The target is an ATP-dependent DNA ligase from Robinsoniella, possibly a single domain of it.

Target sequence: MANEEYIVTGYIYKVRNIYSLVLGRYRNGRLLYKGHITLGVSAGVIKTLVPTGRNPFSILPKGNENAIWVAHQVCTVEYIPNTKGAMRQPVFKGMRLDVYPEEVEE

Starting nanobody, numbered sequentially along the chain: EVQLVESGGGLVQAGESLRLSCAASGSIISDSIAGWYRQPPGKQREGVAAIFSDDVTNYAESVKGRFAISKANAKNTVYLQMNSLRPEDTAVYYCKVVTPTKNYWGQGTQVTVSS

All structures and binding effects described here are computed predictions, not experimental measurements.

The first mutant changes threonine 57 to alanine in the binder's CDR2, and predicted affinity is essentially unchanged. Neither side chain keeps a steady contact with the target, which probably explains the indifference. The starting design remains the running best.

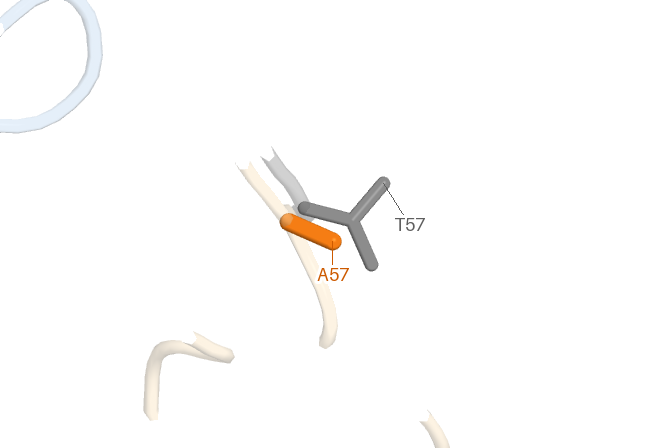
Threonine 57 to alanine, with no target residue near enough to draw; close-ups show old side chains in gray, new ones in orange and target residues in blue. Dashes in these pictures mark polar contacts in a single prediction; the discussion ignores those that don't recur across predictions.

Changing proline 100 to leucine in CDR3 is expected to reduce affinity. Proline rests against the target's Tyr13 and Lys14, while leucine keeps Tyr13 but exchanges Lys14 for Val15. Proline's ring also restrains the backbone, so it may hold the loop in a shape that suits this strand. Pro100 stays.

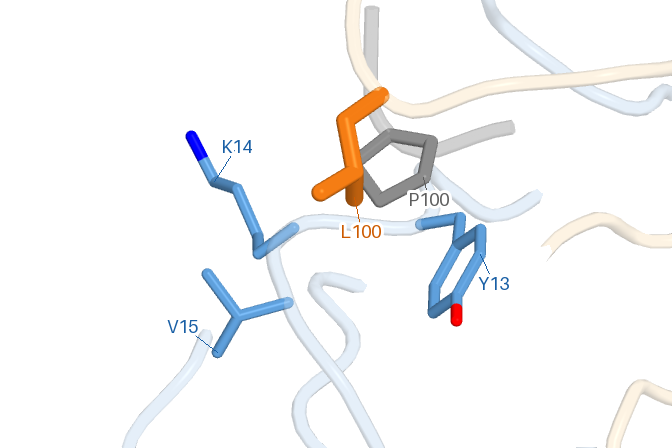
Proline 100 to leucine, beside target Tyr13, Lys14 and Val15.

The next mutant combines aspartate 31 to isoleucine in CDR1 with asparagine 103 to serine in CDR3. The modelled interface deteriorates sharply, leaving no reliable binding arrangement. In the running best, the backbone of Asp31 hydrogen-bonds to target Tyr13, and Asn103 lies against target Asn66 and bonds to its backbone. Either site could be responsible, and neither mutation is kept.

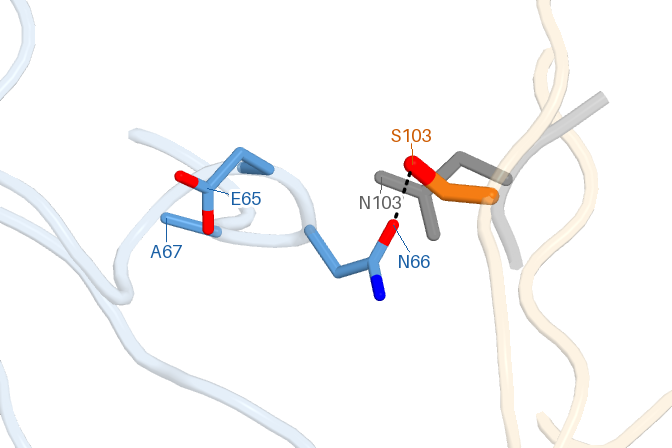
Asparagine 103 to serine, near target Glu65, Asn66 and Ala67.

With lysine 96 to phenylalanine and threonine 99 to tyrosine, both in CDR3, predicted affinity decreases steeply. Lys96 only grazes target Ala67 and Ile68, and Thr99 only grazes Tyr13, yet the mutant cannot be placed on the target with confidence. Such faint contacts do not explain the loss, though the aromatic rings may crowd the interface or reshape the loop. The pair is dropped.

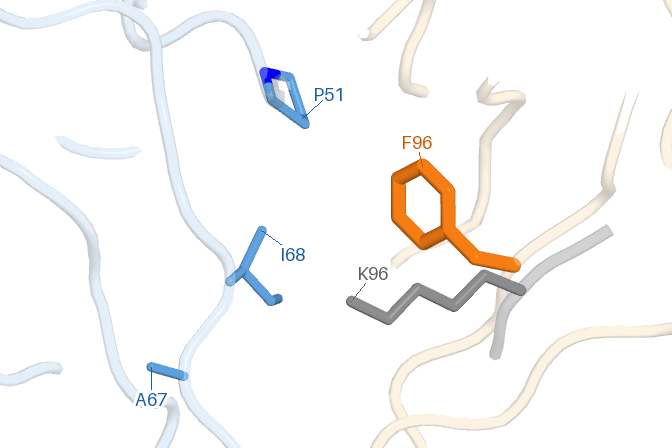
Lysine 96 to phenylalanine, near target Pro51, Ala67 and Ile68.

Mutating valine 56 to aspartate in CDR2 is expected to enhance affinity. Valine simply packs against target Lys47. Aspartate preserves that packing and adds a salt bridge to the lysine, which already pairs with the binder's Asp54. The likely lesson is that a residue beside lysine can do more by engaging its charged tip as well. This mutant becomes the running best.

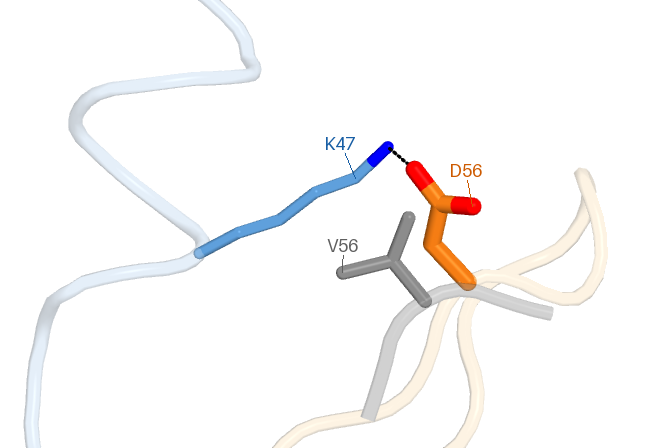
Valine 56 to aspartate, beside target Lys47.

When phenylalanine 52 to isoleucine is paired with aspartate 56 to glutamate, both in CDR2, the modelled interface deteriorates severely. Phe52 normally lies against Ile46 and Lys47 on a target helix, and Asp56 bridges to that same lysine. Glutamate keeps the charge but is longer, while isoleucine stays nonpolar but lacks the ring. No dependable complex emerges, the two effects cannot be separated, and both mutations are discarded.

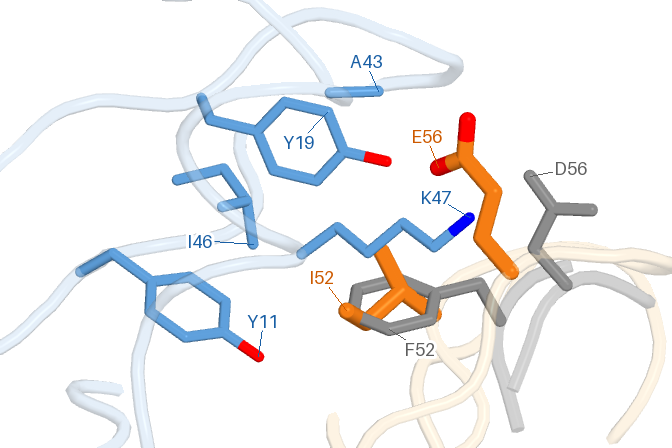
Phenylalanine 52 to isoleucine and aspartate 56 to glutamate, with target Tyr11, Tyr19, Ile46 and Lys47.

Phenylalanine 52 to valine, made alone, greatly decreases predicted affinity. The ring that covered target Ile46 and Lys47 is gone, and the binder's position becomes uncertain. Hydrophobicity by itself seems insufficient here, perhaps because a small branched group cannot fill the space of a broad, flat one. Phe52 is retained.

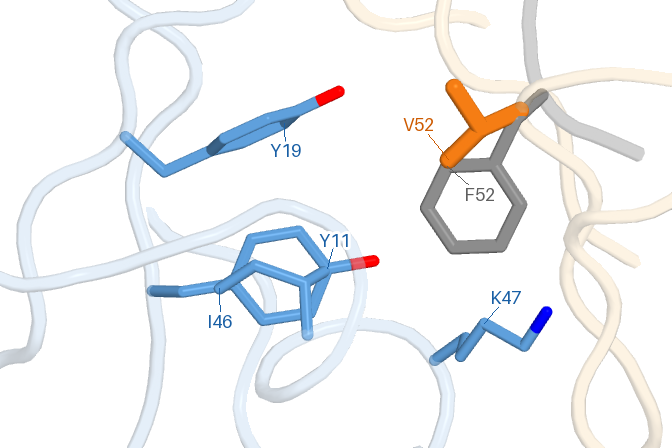
Phenylalanine 52 to valine, among target Tyr11, Tyr19, Ile46 and Lys47.

Aspartate 54 to tyrosine in CDR2, together with proline 100 to alanine, is expected to reduce affinity drastically. The first mutation removes a charged partner of target Lys47, and the second removes the ring that sits on Tyr13 and Lys14. The model finds no convincing placement, and either loss might account for that. The running best is unchanged.

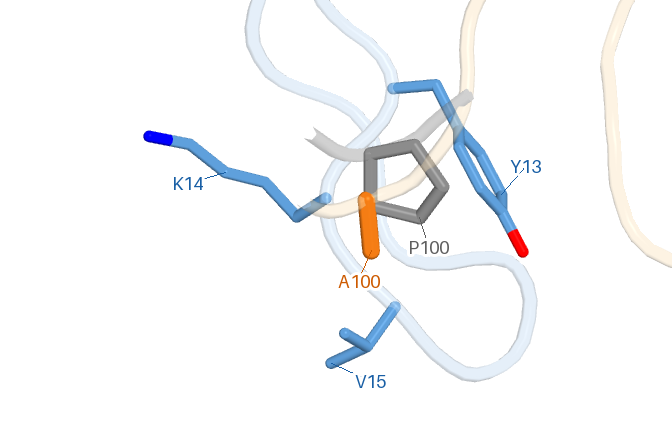
Proline 100 to alanine, near target Tyr13, Lys14 and Val15.

Another mutant carries serine 32 to alanine in CDR1 and serine 53 to threonine in CDR2, and the modelled interface improves. Position 32 only brushes target Tyr13, before and after. Ser53 makes glancing contact with Tyr13 and Arg16, whereas Thr53 packs against Tyr13, and the binder's Asn103 gains a hydrogen bond to target Asn66. Threonine's extra methyl group plausibly helps, although neither mutation is tested alone. Both join the running best.

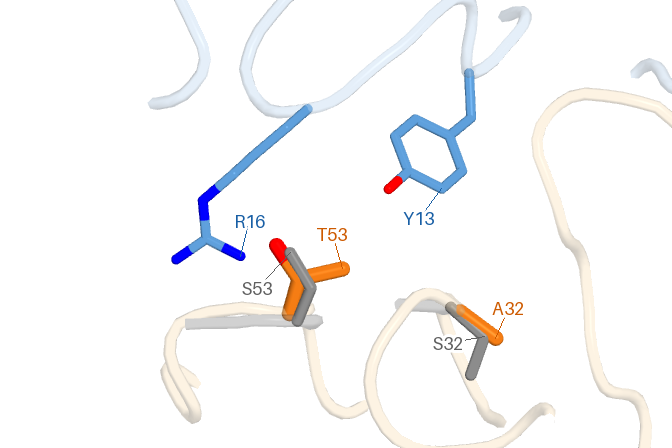
Serine 53 to threonine and serine 32 to alanine, with target Tyr13 and Arg16.

For phenylalanine 52 to glutamine, predicted affinity decreases dramatically, and no trustworthy complex is obtained. Glutamine is longer than valine, but its flexible, polar side chain is probably a poor substitute for a ring against target Ile46 and the hydrocarbon stem of Lys47. Phenylalanine stays.

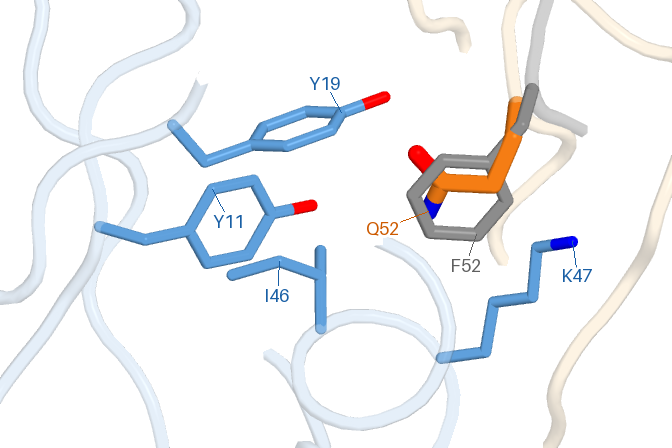
Phenylalanine 52 to glutamine, among target Tyr11, Tyr19, Ile46 and Lys47.

Phenylalanine 52 to leucine with threonine 53 to isoleucine is expected to reduce affinity greatly. Leucine still reaches target Ile46 and Lys47, and isoleucine packs on Tyr13 and also Arg16. Elsewhere, the binder's Ile33 trades target Tyr19 for Tyr11 and Ile68, and its Gln44 gains a hydrogen bond to Arg54. However, Asp54 loses its salt bridge to target Lys47, and Asn103 loses its backbone hydrogen bond to Asn66. Local packing can thus survive while polar contacts elsewhere break. Neither mutation is adopted.

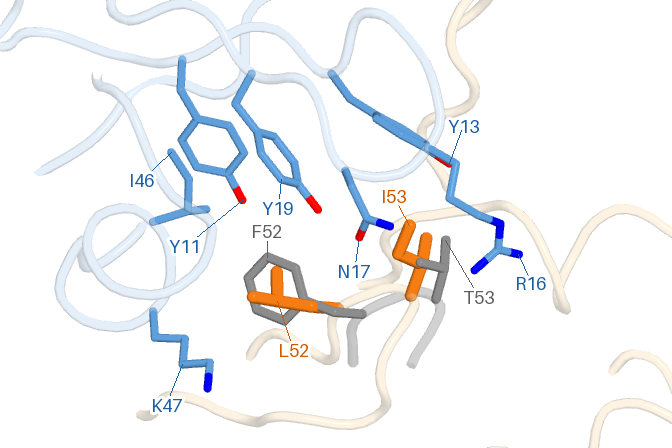
Phenylalanine 52 to leucine and threonine 53 to isoleucine, with target Tyr13, Arg16, Ile46 and Lys47.

Combining aspartate 31 to histidine with proline 100 to glutamate makes the modelled interface deteriorate. Position 31 gives up its backbone hydrogen bond to target Tyr13 and is left scarcely touching it. Glu100 lies along target Tyr13, Lys14 and Val15 but forms no salt bridge with the lysine. The binder's Gln44 gains a hydrogen bond to target Arg54, while Asn103 loses one to Asn66. The result fits a preference for proline without isolating it, and the pair is set aside.

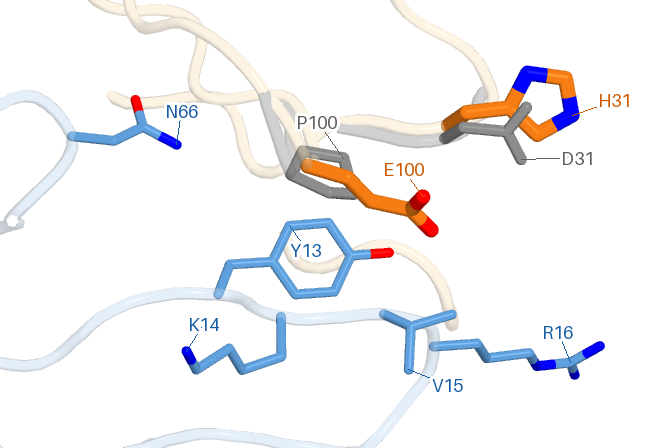
Proline 100 to glutamate and aspartate 31 to histidine, near target Tyr13, Lys14, Val15 and Asn66.

Asparagine 103 to aspartate leaves predicted affinity about level. In the running best, Asn103 hydrogen-bonds to target Asn66 and the backbone of Glu65, whereas aspartate merely rests on Asn66. Other binder residues may compensate: Asp31 gains a side-chain hydrogen bond to Tyr13, Ile33 reaches Ile68, and the backbone of Pro100 bonds to Asn66. Asn103 is kept.

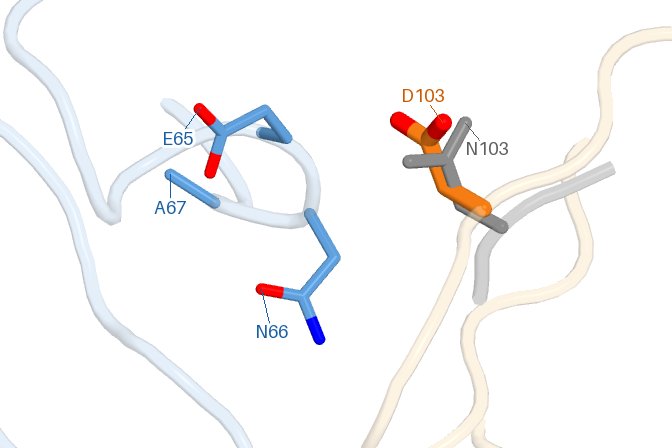
Asparagine 103 to aspartate, beside target Glu65, Asn66 and Ala67.

With lysine 96 to serine and asparagine 103 to glutamate, predicted affinity increases. Ser96 loses the lysine's faint contact with target Ala67 and Ile68, and Glu103 packs on Asn66 without the asparagine's hydrogen bonds. The gains appear in CDR1, where Ile33 adds packing on target Tyr11 and Ile68, and Asp31 bonds to Tyr13 through its side chain instead of its backbone. The binder may be settling differently, but the contacts do not reveal which mutation helps. This mutant becomes the running best.

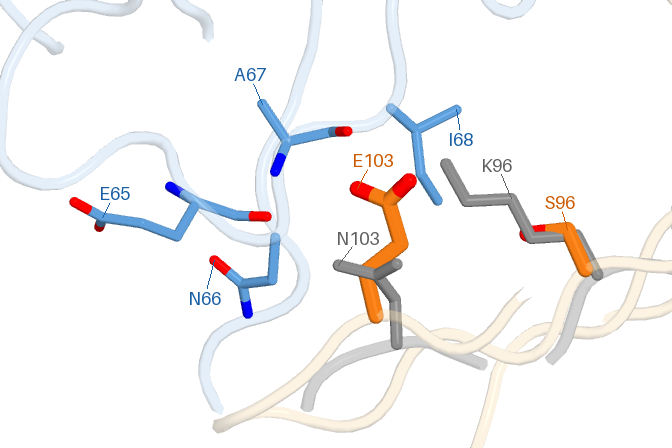
Asparagine 103 to glutamate and lysine 96 to serine, near target Glu65, Asn66, Ala67 and Ile68.

Changing aspartate 56 to threonine is expected to have little effect on affinity. Threonine still packs on target Lys47 and replaces the salt bridge with a hydrogen bond. This refines the earlier lesson: a short polar partner for the lysine seems sufficient here, even without a charge. Asp56 remains.

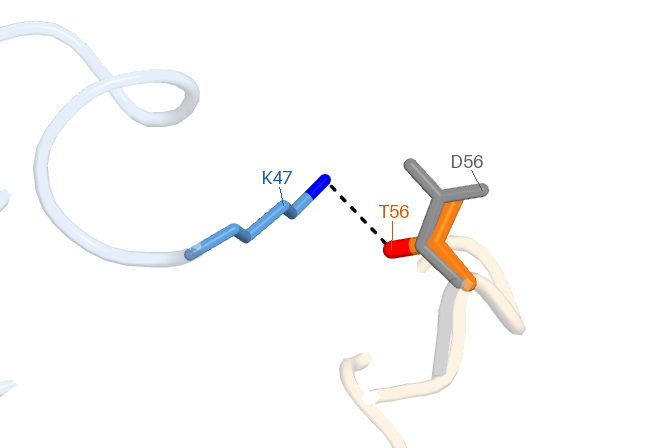
Aspartate 56 to threonine, beside target Lys47.

Aspartate 56 to valine, combined with valine 98 to leucine in CDR3, makes the modelled interface deteriorate badly, with no well-defined docking position. The reversion removes a salt bridge to target Lys47, and leucine enlarges a side chain that rests on Asn66 and Ile68. Because the starting design tolerates Val56, crowding at position 98 is a reasonable suspect, though it is not tested alone. Both mutations are rejected.

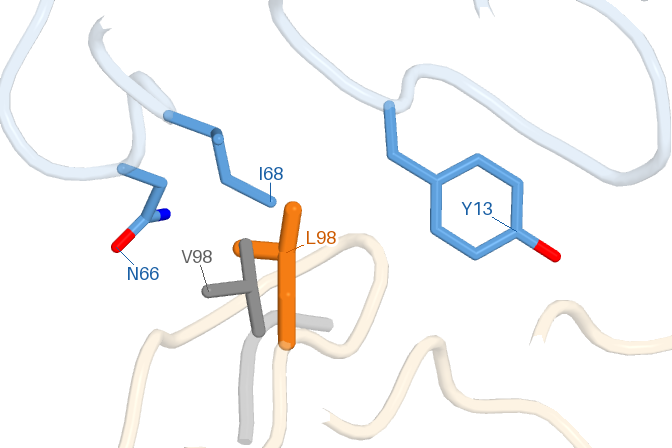
Valine 98 to leucine, near target Tyr13, Asn66 and Ile68.

The best design overall carries serine 32 to alanine, serine 53 to threonine, valine 56 to aspartate, lysine 96 to serine and asparagine 103 to glutamate. Its modelled interface is confidently placed and far better than that of the start.

Final sequence: EVQLVESGGGLVQAGESLRLSCAASGSIISDAIAGWYRQPPGKQREGVAAIFTDDDTNYAESVKGRFAISKANAKNTVYLQMNSLRPEDTAVYYCSVVTPTKEYWGQGTQVTVSS

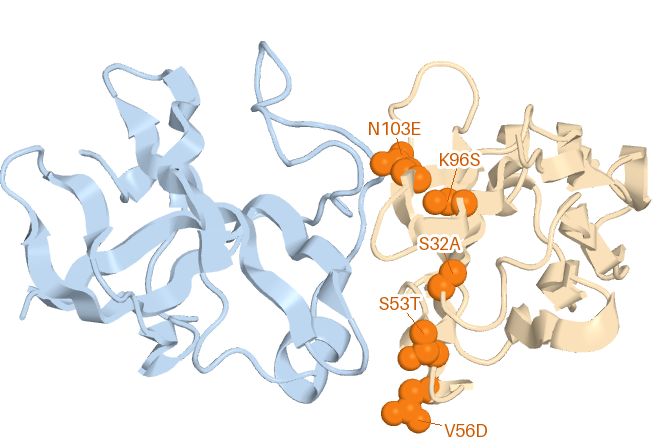
The whole final complex, with the target in pale blue, the binder in pale orange and the side chains that differ from the start as orange spheres.

Against the target's Ile46 and Lys47, the predictions favor phenylalanine at binder position 52, supported by aspartate at 54 and a short polar residue, aspartate or threonine, at 56. Around target Tyr13 they favor Asp31, Ile33, Thr53 and Pro100. Near target Asn66 and Ile68 they favor a compact Val98, with Ser96 and Glu103 taken as a pair. The binder's Asn58 bonds to the backbone of target Lys47 and Leu49, and its framework residues Tyr37, Gln44, Arg45 and Gly47 hold the loop from Pro51 to Arg54, though none of these is varied. The predictions argue most strongly against replacing Phe52, then against replacing Pro100 and, on evidence from paired mutations only, against removing the charge at 54 or placing bulky hydrophobic groups at 96, 98 and 99.